A nanobody against a fimbrial protein from Providencia

How does a protein loop hold on to a patch of β-strands where charged, polar and aromatic side chains lie side by side? Every polar group it covers gives up water and needs a new partner, and the shapes must fit as well. That is the problem our nanobody faces on a fimbrial protein from Providencia. All the structures and binding outcomes here are computed from modelled interfaces, not measured.

The target sequence: MTTKKILRIVLLSYFGLTINHAYSYDVLVNITGAVKASTCDLSSNQTKNINLGDIYLSSTGLGGSVGSTSPKADWSISLKCPSNIPVIFIPKGNSYSGQSSVLALDAVDGVATGVGIETEYSMDKNNWKALTLNVRNEIINSVKSEGDIHIFMRGYYKQINEKVTPGFANASMTIDIVYQ

The starting nanobody: QVQLQESGGGLVQAGGSLRLSCAASGGTSRLYSMAWFRQAPGKAREFAAGIYLGNGRTDYEDSVKGRFTISRDNAKNTMYLQMNSLKPEDTAVYYCAADGSEYGSVLDDEPLYDYWGKGTQVTVSS

Co-folded model of the target and the binder:
């Protein structure tokens, strides 16, 4: 057995052990970024002060029959949205029992009775749908193009009882806007 | 189709007065409200004053209340903005706007207005 053969065997064994430990080093790949929810920016005022005016009771308008309404006051909510997200309103407020779209008036001395406030929305000012209080209302199924969106709103007094008594007729509602 | 034409803009010294006019034509009997909006350089357009054409009720932005007066001449289909005690911060392009699409609207809500004039420049020097 020649000394050259023994030296070759020892070198191969040494390389085998050294190579196995050396191959424990890795290339560090640093991957950074963020996963963010898509939302709209509110570009209109967060507080809307809507004046429905002084409404005089009559047999042909508010004060006539259940379901009669006052003249409607219009406003809008403006958003700046990415594409491909839904827009959902959750209007929060006290409703009358059995009247899920009718916001109750503030309970103060001298409040009007037999009326509340109904709010409708439209994307085109032609097709109006009532907002149901305290539930999800799908305003937009999916935003088609990134940009400005105007959601048209209108509010009015609605007669909910056969008898209406005059009085203060104020209320407030918050609208939670969600995107899922 | 309703058309709106502003006039009466110009250069005025601080503390001075201007009267803007907005002449409306083309089916003006269907208008519910009219307003003035203004846009300062590099800023968003903002409400200044508005009027309901049926009952004459008005609304004003807080910064112009008591200094500006909106009015309409029923016979001439012309809306006016009397601007008194002018300040350098009143410098803007003033736009006339009209709403013909809805009954009983909020006056300060810019997206509700269907018809717009080209604007008239108001410059208030110190």
């Amino acid at each position: 057995m020649t000394t050259k053969k023994i030296l070759r065997i020892v070198l191969l064994s040494y390389f085998g052990l050294t190579i196995n430990h050396a191959y424990s080093y890795d290339v560090l790949v640093n991957i950074t970024g963020a996963v963010k929810a898509s939302t709209c920016d509110l570009s209109s005022n967060q507080t809307k002060n809507i004046n429905l005016g002084d409404i005089y009771l009559s047999s042909t308008g508010l004060g006539g029959s259940v379901g009669s309404t006052s003249p409607k006051a219009d406003w809008s909510i403006s958003l700046k949205c990415p594409s491909n997200i839904p827009v959902i309103f959750i209007p929060k407020g006290n409703s009358y029992s059995g009247q899920s779209s009718v916001l109750a008036l503030d309970a103060v001395d001298g409040v009007a009775t037999g009326v509340g406030i109904e709010t409708e929305y439209s994307m085109d000012k032609n097709n109006w749908k009532a907002l149901t209080l305290n539930v999800r209302n799908e305003i937009i199924n999916s935003v088609k193009s990134e940009g400005d969106i105007h959601i048209f709103m209108r509010g009015y007094y609605k007669q909910i009882n056969e008898k209406v008594t005059p009085g203060f007729a104020n209320a407030s509602m918050t609208i939670d806007i969600v995107y899922q | 189709q309703v058309q709106l034409q502003e006039s009466g803009g110009g250069l005025v010294q601080a503390g001075g007065s201007l009267r803007l006019s907005c002449a409306a034509s083309g089916g003006t009997s269907r208008l519910y409200s009219m307003a003035w909006f203004r846009q300062a350089p590099g800023k968003a357009r903002e409400f200044a004053a508005g009027i309901y054409l049926g009952n004459g009720r008005t609304d004003y932005e807080d910064s112009v209340k008591g200094r500006f007066t909106i009015s309409r001449d029923n016979a001439k289909n012309t809306m006016y903005l009397q601007m008194n005690s002018l300040k350098p911060e009143d410098t803007a392009v003033y736009y006339c706007a009209a709403d013909g699409s809805e009954y009983g609207s909020v006056l300060d809500d810019e997206p509700l207005y269907d018809y717009w004039g080209k604007g008239t420049q108001v410059t208030v020097s110190s």

At the outset, the binder makes its contacts through CDR3. Its G104 and V106 form backbone hydrogen bonds with the backbone of target D74, and its V106 rests against target W75. Binder D109 forms a salt bridge with target K48 and hydrogen bonds with target S76. Binder P111 lies on target H150, binder L112 sits against target D74, W75 and F152, and binder D114 pairs with target K125. Each variant is made from the best nanobody so far, the incumbent, and compared with it.

We begin with S to I at position 33 in CDR1 and, in CDR3, S to A at 101, E to D at 102 and S to A at 105. This variant is predicted to be a better binder. Binder positions 101 and 102 previously had no lasting contact. Now the alanine lies against target D74, while the aspartate meets target K72 and makes a backbone hydrogen bond to target D74. These gains may outweigh bringing two negative charges together and losing the binder's G104 hydrogen bond and its contact with target F152, but no single substitution can be credited. All four carry forward.

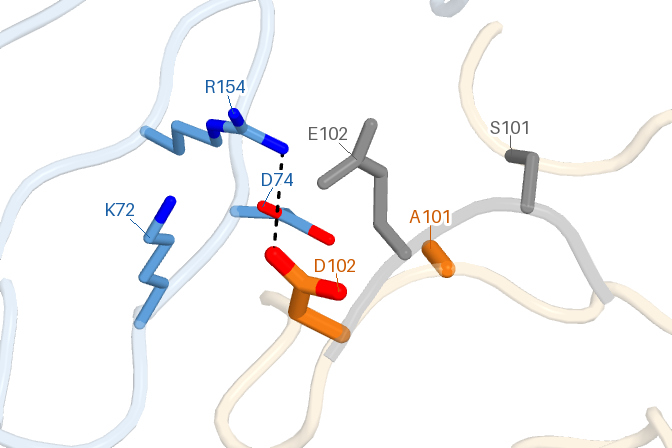
E to D at 102 and S to A at 101, with the old binder overlaid on the new pose, old side chains gray, new ones orange, and target K72, D74 and R154 blue. Throughout, dashed lines are the polar contacts of just the one model drawn; a bond that most other predictions lack is treated as absent in the text.

Once we change Y to F at position 113 in CDR3, the binder is expected to grip more loosely. The tyrosine grazes target K125, whereas phenylalanine makes no regular contact, and binder D102 comes off target K72. The hydroxyl seems useful despite its light touch, and we keep it.

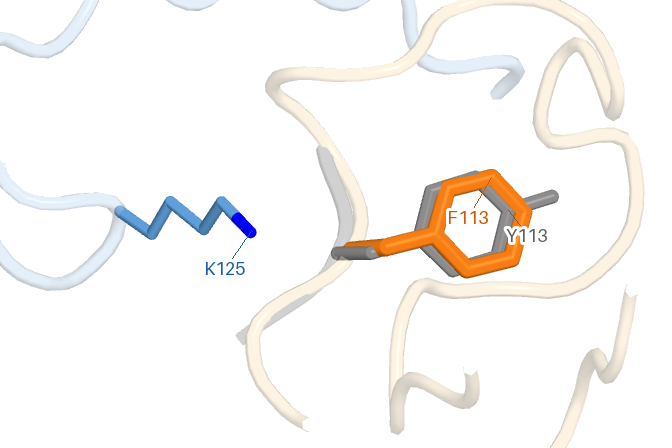
Y to F at 113, with target K125.

With G to E at position 104, predicted engagement of the target wanes. Glycine only brushes the surface, while glutamate makes backbone hydrogen bonds with target K72 and D74 and rests on target A73. Binder D102 again loses target K72, but the contacts do not clearly explain the decline. Glycine stays.

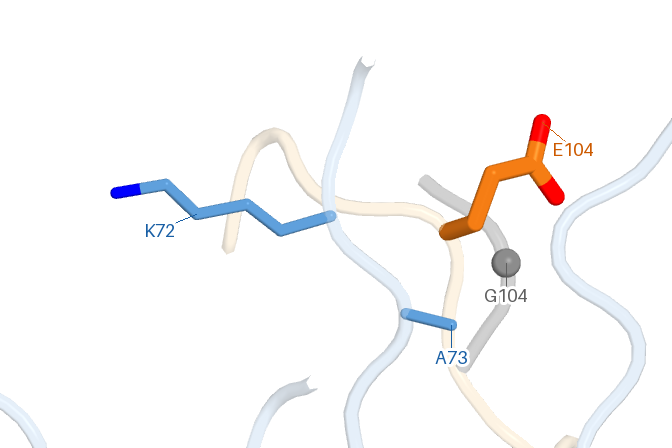
G to E at 104, with target K72 and A73.

Next come G to S at position 104 and Y to L at position 113, giving a far worse binder in the prediction. Both original residues touch the target only lightly, yet the variant has no reliable placement. Losing glycine's backbone freedom, the tyrosine side chain, or both could be responsible. The incumbent stands.

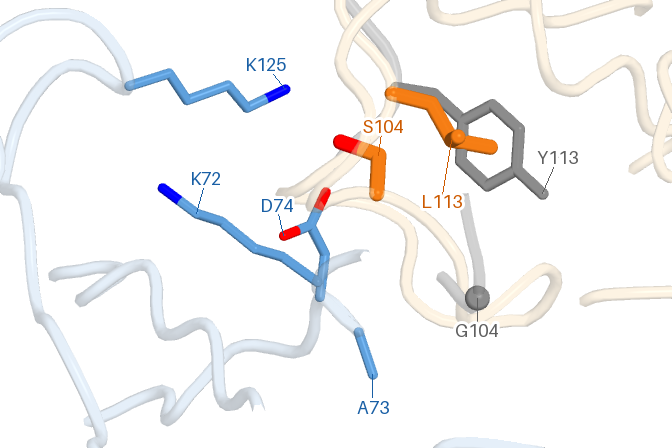
G to S at 104 and Y to L at 113, overlaid on the earlier pose with target K72, A73, D74 and K125.

After A to T at position 105, the modelled grip is far looser. Alanine just reaches target D74; with threonine, no dependable bound arrangement emerges. Threonine branches next to the backbone, which may crowd this spot or distort the loop. We keep alanine.

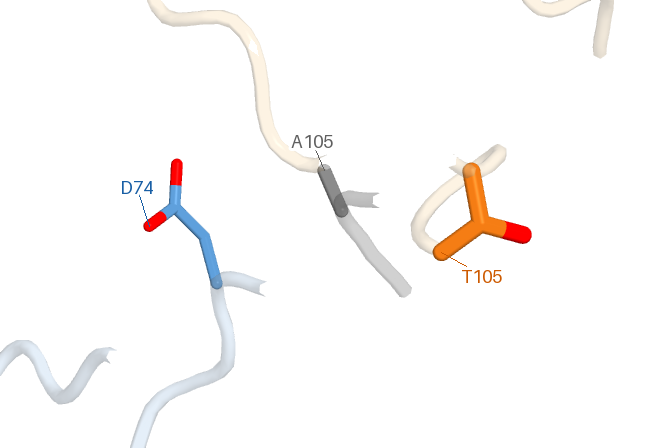
A to T at 105, overlaid on the earlier pose with target D74.

Now we combine A to R at position 101, D to W at 102, A to Y at 105 and D to L at 109. Predicted engagement falls sharply, and the binder's placement becomes uncertain. Bulky side chains replace small ones near target D74, and leucine cannot reproduce aspartate's polar bonds to target K48 and S76. Either could hurt, and none of these substitutions is retained.

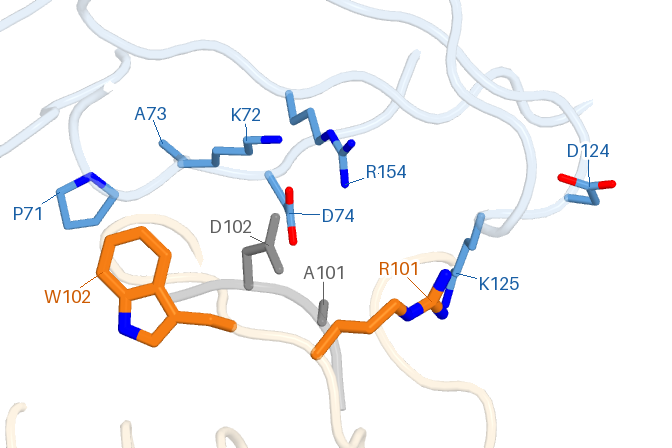
A to R at 101 and D to W at 102, overlaid on the earlier pose with target residues including K72, D74, K125 and R154.

The variant with Y to D at position 103 and A to S at position 105 is predicted to bind about as well as the incumbent. Aspartate skims target K72 and A73, as tyrosine does. Serine makes closer contact than alanine with target D74 and hydrogen bonds to its backbone, with no net gain for the pair. A small, unbranched side chain seems acceptable at binder position 105, but the incumbent remains.

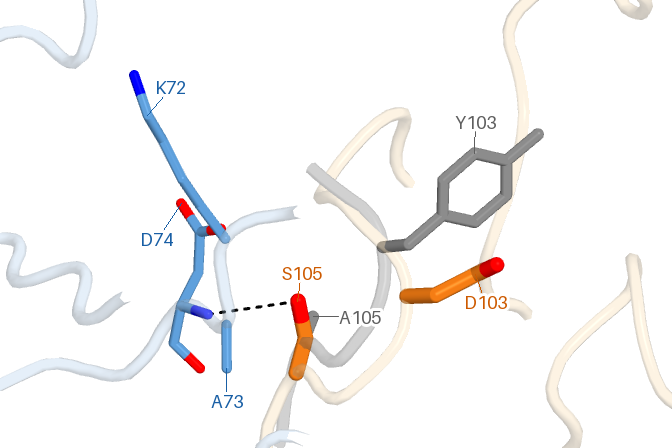
Y to D at 103 and A to S at 105, with target K72, A73 and D74.

Change L to F at position 112, and the binder is expected to hold far more loosely. Leucine nestles against target D74 and W75, with a backbone hydrogen bond to target K125. The phenylalanine variant cannot be placed with confidence, perhaps because a larger, rigid ring does not fit there. Leucine stays.

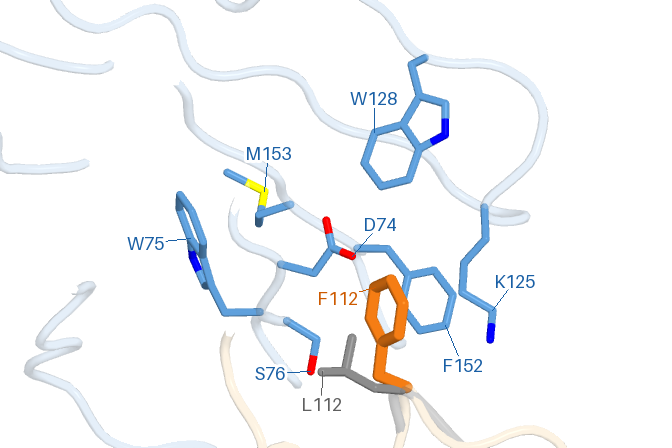
L to F at 112, with target residues including D74, W75, K125 and F152.

With Y to P at position 103, predicted engagement intensifies greatly. Proline only grazes target P71 and K72, much as tyrosine grazes target K72 and A73. Its neighbours gain more: binder D102 settles against target D74, and binder G104 forms a hydrogen bond with target K72, backbone to backbone. Proline restricts backbone rotation and may hold the loop in a suitable shape, even though binder D99 now lies near the like charge of target D74. This variant becomes the incumbent.

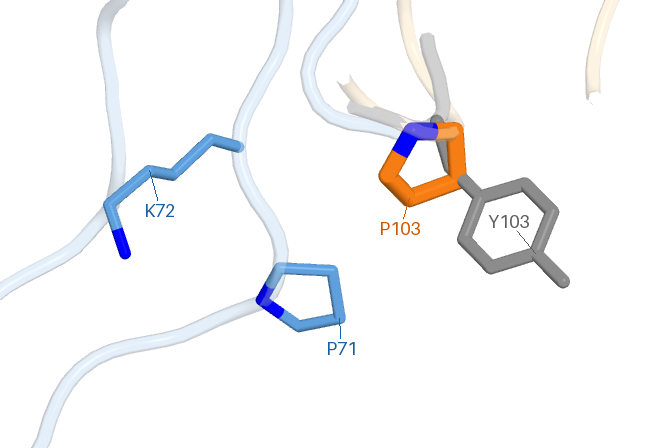
Y to P at 103, with target P71 and K72.

A to I at position 105 gives a far worse predicted binder. Alanine's light contact with target A73 and D74 gives way to an uncertain placement. Isoleucine shares threonine's branching but not its polarity, which suggests that shape is the trouble. Alanine is retained.

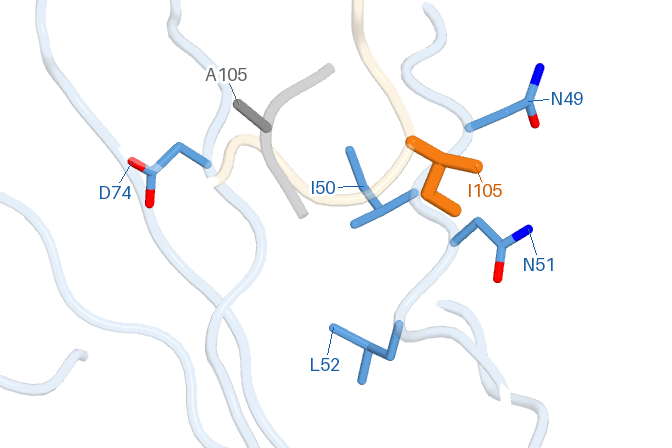
A to I at 105, overlaid on the earlier pose with target N49, I50, N51, L52 and D74.

Once we make Y to A at position 52 in CDR2, along with D to R at 102, P to F at 103 and V to T at 106, the computed grip loosens. Binder position 52 has no lasting contact either way, and arginine still lies against target K72. Phenylalanine finds no regular partner, threonine keeps valine's backbone bond but loses target W75, and binder G104 loses its bond to target K72. These losses may contribute, though we cannot separate them. The incumbent holds.

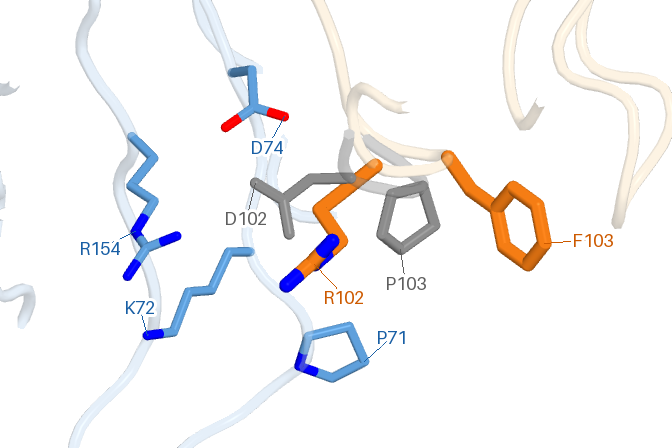
D to R at 102 and P to F at 103, with target P71, K72, D74 and R154.

With D to Y at position 109, modelled engagement drops steeply, leaving no trustworthy bound structure. The compact carboxylate pairs with target K48 and hydrogen bonds to both the backbone and side chain of target S76. A large, neutral tyrosine probably cannot do those jobs, so aspartate stays.

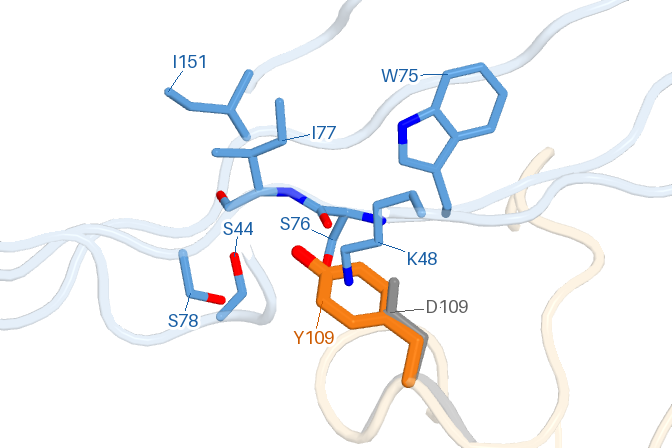
D to Y at 109, overlaid on the earlier pose with target residues including K48, W75 and S76.

Pairing D to I at position 102 with P to L at position 111 is predicted to make a far worse binder. The original residues rest on separate parts of the site, aspartate on target K72 and D74 and proline on target H150. The variant has no convincing placement, and either substitution could be the cause. We keep neither.

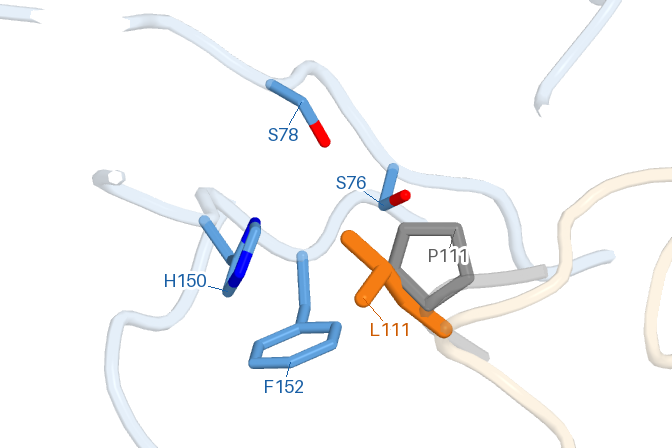
P to L at 111, with target S76, S78, H150 and F152.

After D to W at position 102 and P to S at position 103, the expected grip is far weaker. Despite its size, tryptophan only skims target K72, D74 and R154, losing aspartate's close fit. Serine touches lightly, like proline, but presumably restrains the loop less. The incumbent is unchanged.

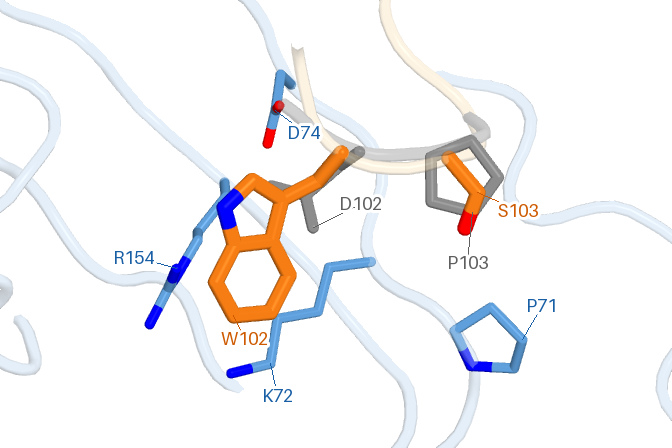
D to W at 102 and P to S at 103, with target P71, K72, D74 and R154.

With P to T at position 111, predicted engagement wanes greatly, and the binder cannot be reliably positioned. Proline's ring may both supply a nonpolar surface for target H150 and shape the loop beside binder L112. We retain it.

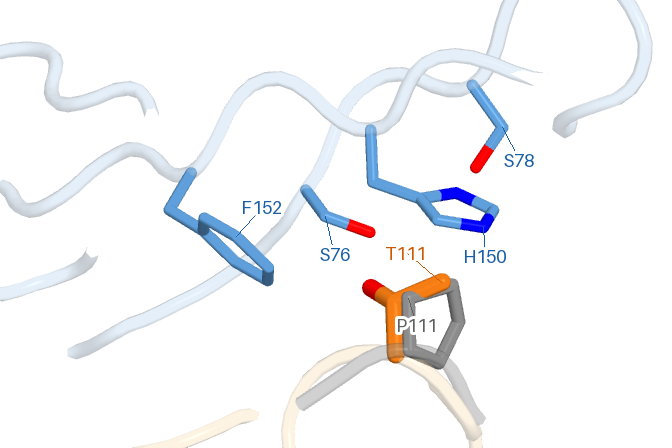
P to T at 111, overlaid on the earlier pose with target S76, S78, H150 and F152.

The variant with Y to K at position 32 in CDR1 and Y to A at position 52 in CDR2 is predicted to be a better binder. Neither position makes lasting contact before or after. Binder D99 is no longer close to target D74, but that also happens in variants that fare worse, so the contacts leave this gain unexplained. Both substitutions are kept.

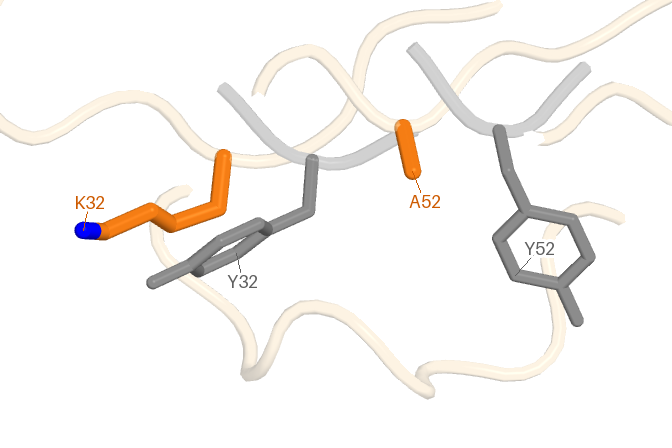
Y to K at 32 and Y to A at 52, with no target residue near enough to draw.

That incumbent is the best design overall, with a confidently modelled interface and far better predicted binding than the start. It carries K32, I33, A52, A101, D102, P103 and A105.

Its sequence: QVQLQESGGGLVQAGGSLRLSCAASGGTSRLKIMAWFRQAPGKAREFAAGIALGNGRTDYEDSVKGRFTISRDNAKNTMYLQMNSLKPEDTAVYYCAADGADPGAVLDDEPLYDYWGKGTQVTVSS

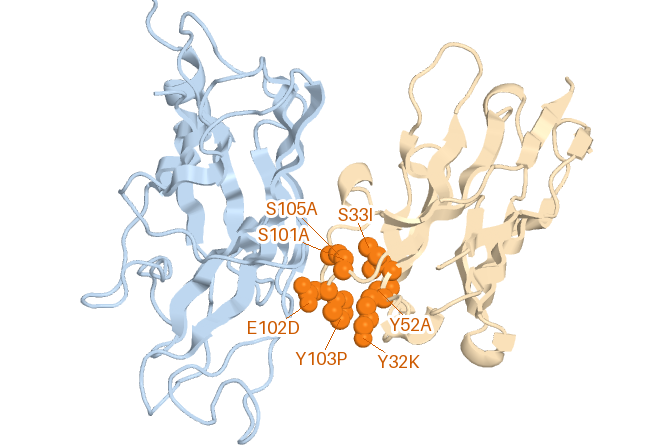
The whole final complex, with the target pale blue, the binder pale orange, and side chains that differ from the start as orange spheres.

So what does this target want? The predictions favor a CDR3 whose backbone pairs with target K72 and D74, through glycine at binder position 104 and valine at 106. They favor aspartates facing lysines: binder D109 at target K48, binder D99 and D114 at target K125, and binder D102 against target K72. Compact nonpolar side chains complete the fit, with binder V106 and L112 on target W75 and binder P111 on target H150. Among the binder's lighter contacts, they favor proline at 103, alanine or serine at 105, and tyrosine at 113. They argue against branching at 105, phenylalanine at 112, and giving up the binder's G104, D109 or P111. Bulky residues at binder position 102 also look unfavorable, though they appear only alongside other substitutions.